# Mutating a minibinder against a DUF6265 protein

Our target was a DUF6265 domain-containing protein from Gammaproteobacteria.

Target sequence: MHVPLARLLAAVVLTFTASLSAAHAQGSAPSTRIESLAWLAGCLQNDGAEPGSGEQWMPLAGGTLLGSSRTVRDGRTVAHEFMQIRQREDGSVVFIALPSGQQETTFVLSHQDDSSSAFSNAGHDFPQRVIYARRGVDRLHARIEGTHNHASKAVDFPMHRIVCAGGG

Starting binder: ENVNKMMKKLQKFEDELKEKFKEGELTLDEIKEILKKRLEKIKKRSSDATVKLFEIIRNEFIEELKEIEKQ

Every structure here, and every gain, loss or tie in binding, was computed rather than measured.

## Isoleucine in place of Glu60

We began with the starting binder as our reference. Its Glu60, on helix 3, lay against the target's Lys153 and formed a salt bridge with it. Our calculations indicated that isoleucine here disfavored complex formation. The new side chain found no lasting partner, and losing the charge pair was the likely cost.

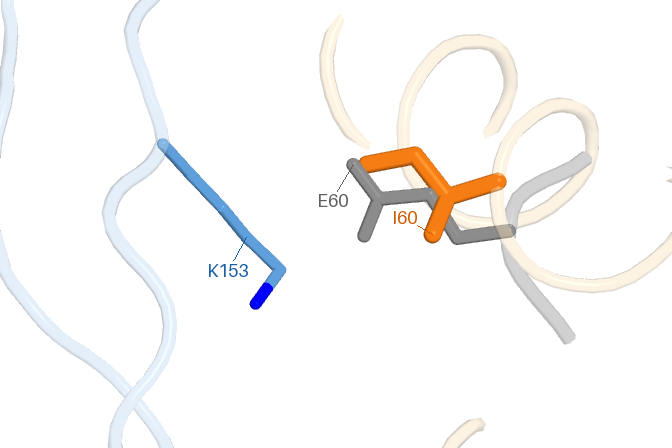
Isoleucine in place of Glu60 near target Lys153, with the old side chain gray, the new one orange and the target's residues blue. These views use one predicted model apiece and draw its polar contacts as dashes; the text goes by what most predictions agree on, which may be fewer bonds.

## Phenylalanine in place of Leu53

On the same helix, Leu53 rested on the target's Phe126 and Val155. The phenylalanine variant's predicted binding underperformed the reference. The ring kept Phe126 but traded Val155 for Lys153, and although packing appeared elsewhere, polar links to target Gln102 and Asp125 vanished. The extra bulk may have shifted the whole binder.

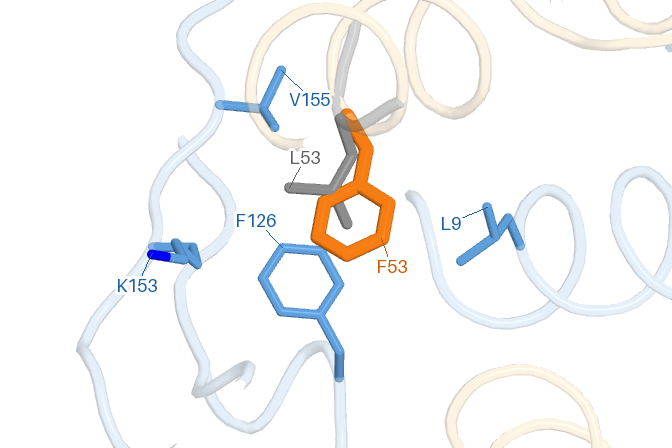
Phenylalanine in place of Leu53, with the old binder laid onto the new pose, near target Phe126, Lys153 and Val155.

## Serine in place of Asn2, asparagine in place of Lys43, alanine in place of Ile56

Three mutations came together. The binder's Asn2 had hydrogen-bonded to target Gln102, Lys43 had held target Arg73 by packing and a backbone hydrogen bond, and Ile56 had grazed the strand around target Ala154. For this variant, modelled binding probably deteriorated, and by a lot. Ser2 only brushed Gln102, Asn43 kept just the backbone bond, and Ala56 lost touch. Shorter side chains may have thinned the interface, but we could not single one out.

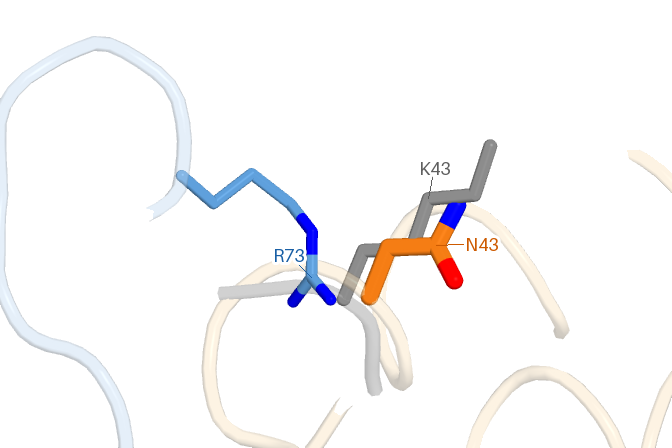
Asparagine in place of Lys43, beside target Arg73.

## Glycine in place of Ala49

The binder's Ala49, early in helix 3, sat against target Phe157. By our calculations, glycine was neutral toward complex formation, and the reference stayed. Gly49 only skimmed target Val155 and Phe157, and contacts near the binder's N-terminus loosened, so the contacts did not explain the tie.

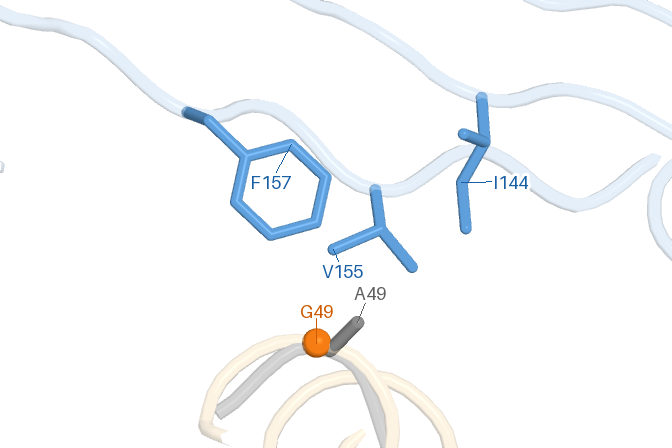
Glycine in place of Ala49, near target Ile144, Val155 and Phe157.

## Lysine in place of Leu53

This step returned to Leu53 and its target partners, Phe126 and Val155. The lysine variant's predicted binding fell far short of the reference. The binder could no longer be placed reliably on the target, plausibly because burying a charge against a hydrophobic patch is costly.

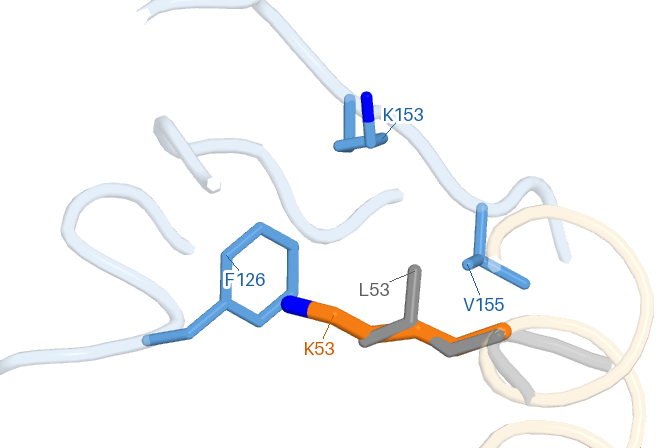
Lysine in place of Leu53, laid onto the earlier design's pose, with target Phe126, Lys153 and Val155.

## Tryptophan in place of Ser47

In the loop before helix 3, Ser47 made only glancing contact with target Thr71, Arg73 and Ala79. With tryptophan, computed binding probably deteriorated. Yet the ring spread over target Ala79, His80, Pro99, Ser100 and Gln102. Perhaps fitting it into the loop cost more than that added surface returned.

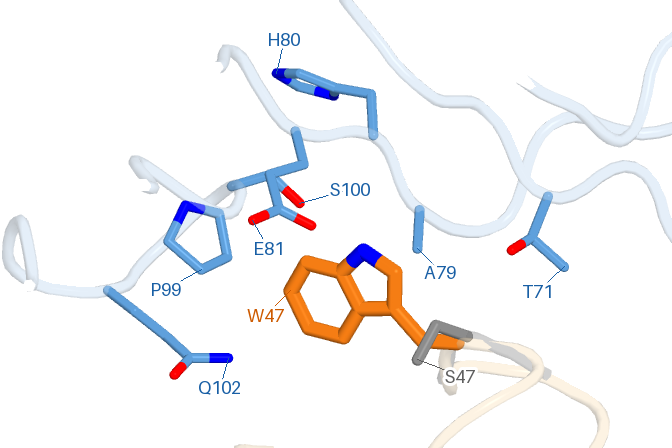
Tryptophan in place of Ser47, among target residues including Ala79, His80, Pro99, Ser100 and Gln102.

## Methionine in place of Asp48

Next door, Asp48 formed a salt bridge with target Arg73 and a backbone hydrogen bond with target Thr71. Our calculations indicated that methionine favored complex formation, and this variant became the reference. Met48 kept the backbone bond and settled against target Asn46 and Phe157, while the binder's Lys52 also reached Phe157. Flexible, nonpolar packing around that ring was apparently worth more than the salt bridge.

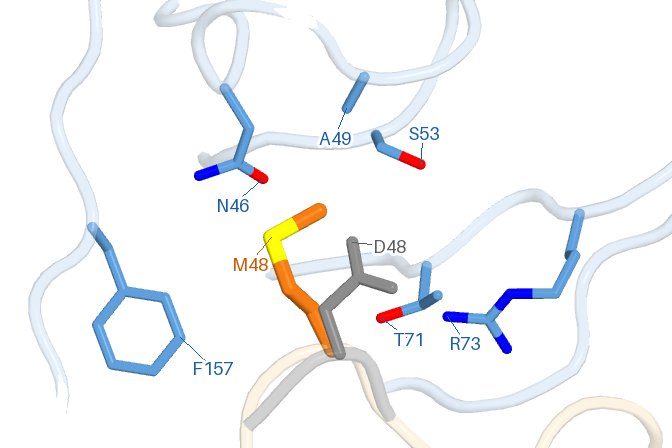
Methionine in place of Asp48, with target Asn46, Thr71, Arg73 and Phe157.

## Leucine in place of Ile57

In the new reference, Ile57 on helix 3 leaned on target Lys153. The leucine variant's predicted binding paralleled the reference, so isoleucine stayed. Leu57 added target His148, while the binder's Leu53 lost contact with Lys153, which may have been an even trade.

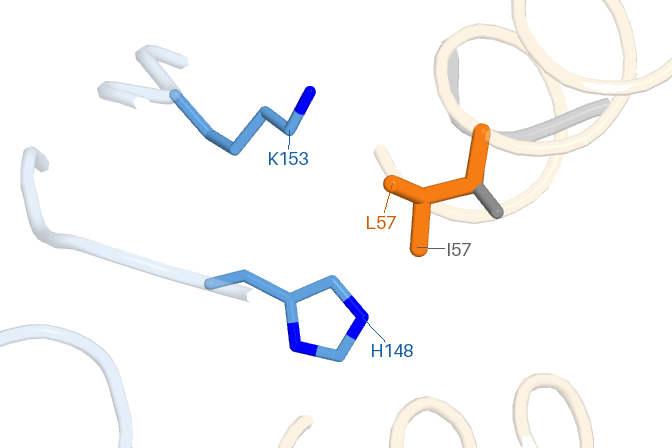
Leucine in place of Ile57, near target His148 and Lys153.

## Phenylalanine in place of Asn2

In the binder's N-terminal loop, Asn2 lay against target Gln102. For the phenylalanine variant, modelled binding probably weakened. Phe2 still met Gln102 and even added a backbone hydrogen bond to it, so the contacts offered no explanation.

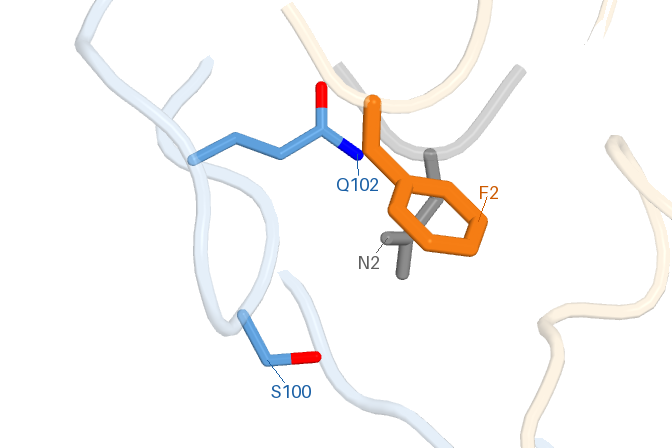
Phenylalanine in place of Asn2, near target Ser100 and Gln102.

## Serine in place of Asn2, isoleucine in place of Val3, leucine in place of Met7

Here Asn2 touched target Gln102, while on helix 1 Val3 met target Phe126, and Met7 met both Phe126 and His148. The calculations indicated that the three mutations together favored complex formation, and they joined Met48 in the reference. Each new residue kept its predecessor's partners. A snugger fit around Phe126 was one possible reason, though no mutation was tested alone.

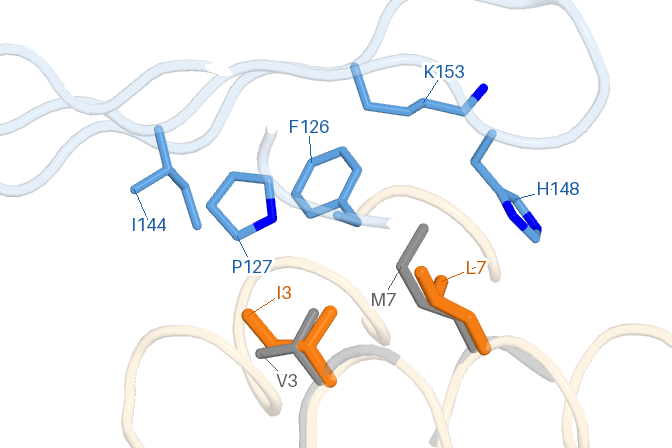
Leucine in place of Met7 and isoleucine in place of Val3, around target Phe126 and His148.

## Glutamate in place of Lys43

On helix 2, Lys43 lay along target Arg73 and made a backbone hydrogen bond to it. In predicted binding, the glutamate variant underperformed the reference. You might expect an acid to suit arginine, but Glu43 made the same contacts and no salt bridge, leaving the loss unexplained.

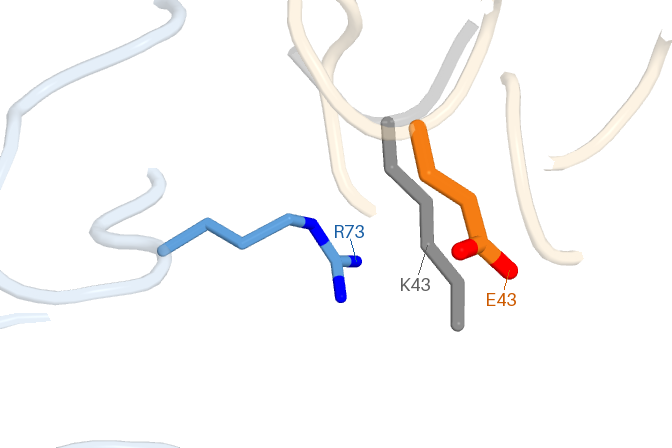
Glutamate in place of Lys43, beside target Arg73.

## Phenylalanine in place of Leu7, glutamine in place of Lys44, lysine in place of Arg45

The binder's Leu7 sat on target Phe126 and His148, while Lys44 and Arg45 on helix 2 grazed target Val78. With all three mutated, computed binding probably deteriorated. Phe7 and Lys45 kept the old partners, and Gln44 gained a backbone hydrogen bond to target Arg76. Crowding at position 7 was plausible, but this step could not isolate it.

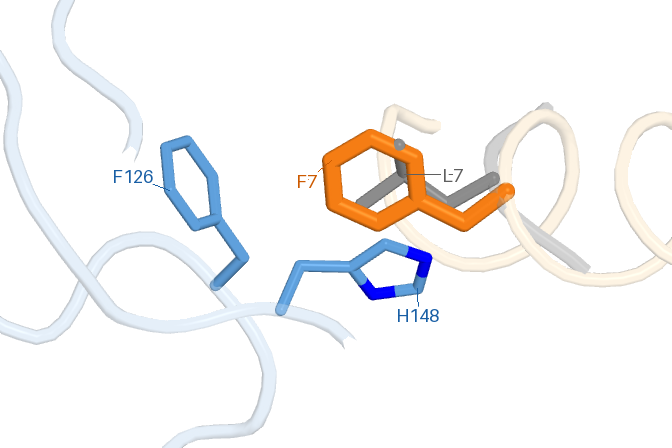
Phenylalanine in place of Leu7, with target Phe126 and His148.

## Phenylalanine in place of Ala49

The binder's Ala49 still offered its methyl group to target Phe157. Our calculations indicated that phenylalanine disfavored complex formation. The ring reached target Phe126, Ile144, Val155 and Phe157, but the binder's Ser2, Ile3 and Asn4 each lost a contact. It may have wedged the start of helix 1 away.

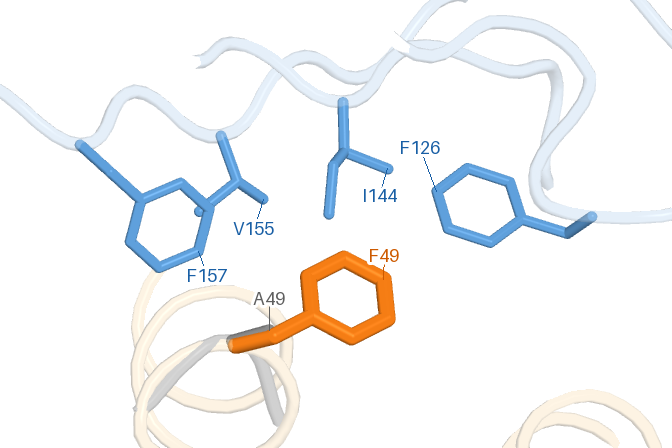
Phenylalanine in place of Ala49, among target Phe126, Ile144, Val155 and Phe157.

## Methionine in place of Glu1, valine in place of Thr50, aspartate in place of Glu60

Of these binder residues, only Glu60 had a steady partner, through its salt bridge to target Lys153. The triple variant's predicted binding matched the reference, and it was not carried forward. Met1 brushed target Gln102, Val50 stayed out of contact, and Asp60 preserved the bridge, which was probably what mattered.

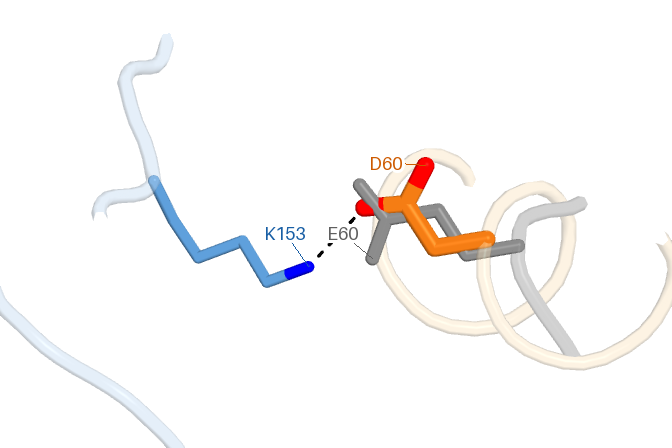
Aspartate in place of Glu60, beside target Lys153.

## Proline in place of Lys43, serine in place of Leu53, aspartate in place of Glu60

Before this step, Lys43 held target Arg73, Leu53 covered target Phe126, Lys153 and Val155, and Glu60 paired with that same lysine. For this variant, modelled binding probably deteriorated sharply. No trustworthy arrangement of the complex emerged. Since aspartate had just been tolerated, suspicion fell on proline disturbing helix 2, serine removing a hydrophobic anchor, or both.

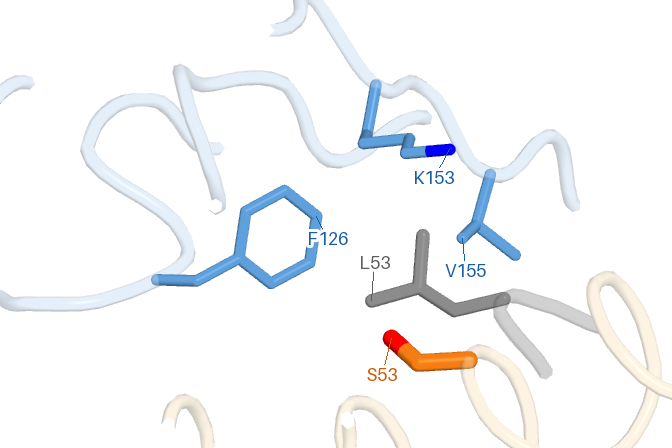
Serine in place of Leu53, with target Phe126, Lys153 and Val155.

## Threonine in place of Arg45

The binder's Arg45 scarcely reached target Val78. Threonine was calculated to be neutral toward complex formation, and the reference stood. Thr45 touched Val78 just as lightly, suggesting that this side chain contributed little.

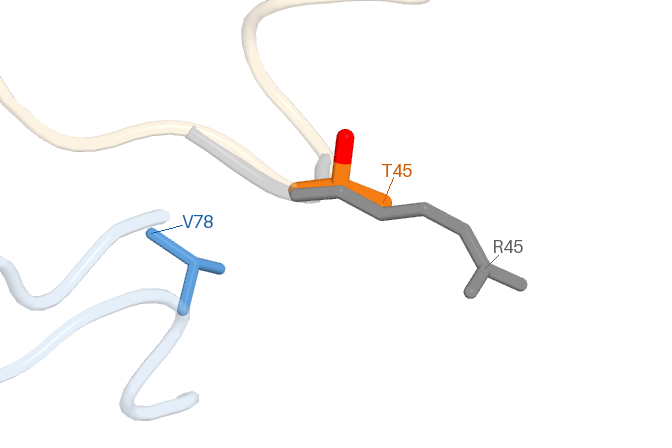
Threonine in place of Arg45, near target Val78.

## Tryptophan in place of Lys43

We came back to Lys43, lying along target Arg73. The tryptophan variant's predicted binding trailed the reference. Trp43 kept the packing and backbone bond and added target Asp74, but the binder's Asn4 lost target Asp125. The large ring may have tilted the binder.

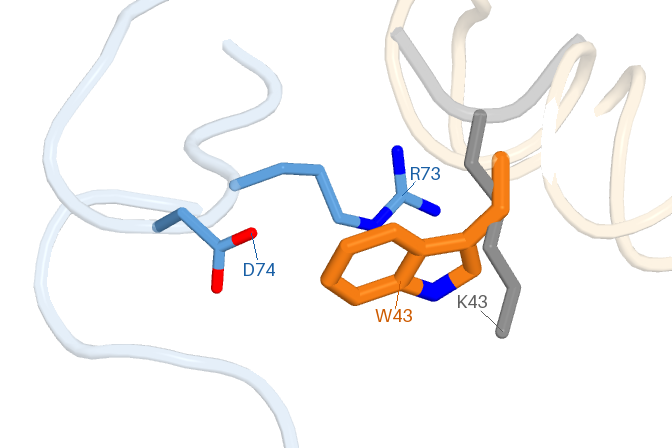
Tryptophan in place of Lys43, with target Arg73 and Asp74.

## Phenylalanine in place of Val51

On helix 3, Val51 only skimmed target Arg73. With phenylalanine, computed binding probably declined. The ring did no more than skim it either. The binder's Gln11 gained a hydrogen bond to target His148, but packing against target Gln102 and Asp125 disappeared, so the bulk perhaps unsettled the binder's N-terminal end.

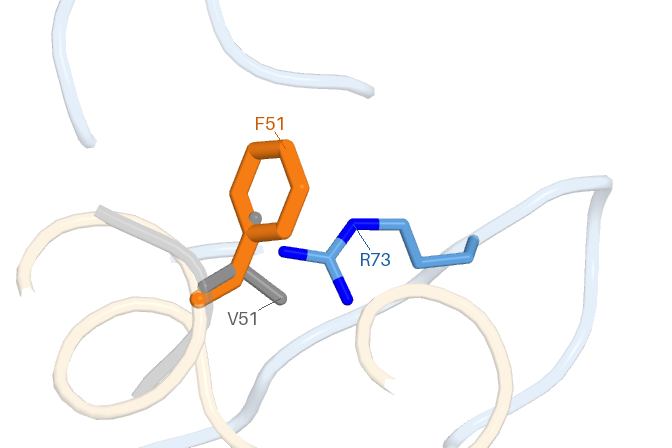
Phenylalanine in place of Val51, near target Arg73.

## Tyrosine in place of Leu7

The binder's Leu7 nestled against target Phe126 and His148. Our calculations indicated that tyrosine strongly disfavored complex formation. Tyr7 kept both partners, added target Asp125, and hydrogen-bonded to His148 and the backbone of target Thr147. However, contacts along helix 1 rearranged, and its Gln11 lost a hydrogen bond to target Asn149. The new bonds may not have repaid the cost of burying a large, polar ring.

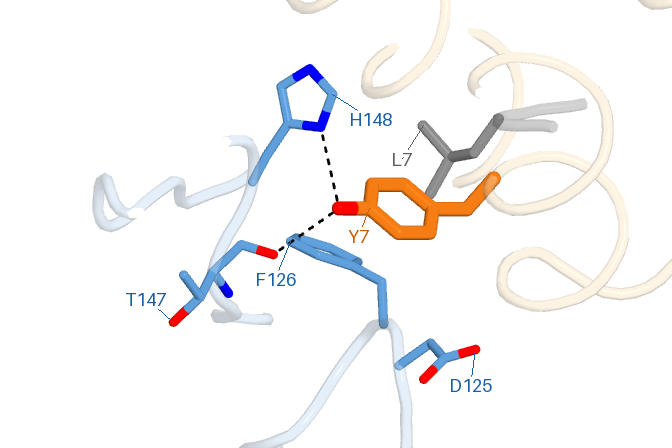
Tyrosine in place of Leu7, with target Asp125, Phe126, Thr147 and His148.

## The design with Ser2, Ile3, Leu7 and Met48

The best design carried serine in place of Asn2, isoleucine in place of Val3, leucine in place of Met7 and methionine in place of Asp48. It was predicted to bind far better than the start, with a confidently modelled interface.

Final binder: ESINKMLKKLQKFEDELKEKFKEGELTLDEIKEILKKRLEKIKKRSSMATVKLFEIIRNEFIEELKEIEKQ

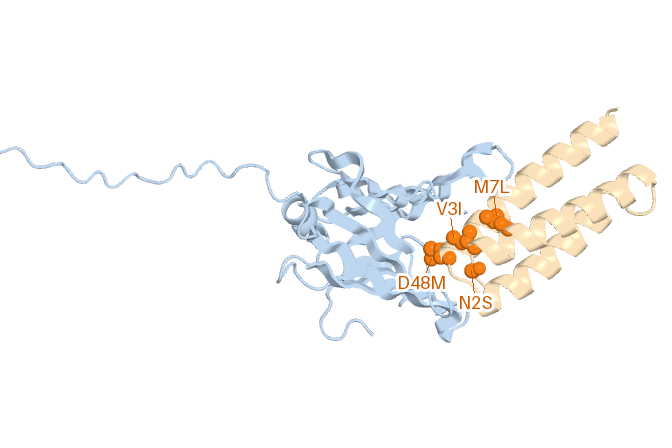
The whole final complex, with the target pale blue, the binder pale orange and the side chains that differ from the start as orange spheres.

So what did this target want? The predictions favored nonpolar, nonaromatic side chains over its Phe126, His148, Val155 and Phe157. The binder supplied Ile3 and Leu7 from helix 1, and Met48, a small residue at 49 and Leu53 from helix 3, with Lys52 packing alongside.

Around that center, they favored an acid at binder position 60 for target Lys153, and lysine at 43 against target Arg73. The best model also held hydrogen bonds from binder Gln11 to target Asn149 and from binder Ser46 to Arg73.

They argued against a charge at binder position 53, and against aromatic rings at 2, 7, 43, 47, 49, 51 and 53. Every variant that introduced one was predicted to bind worse, even when the ring touched more of the target.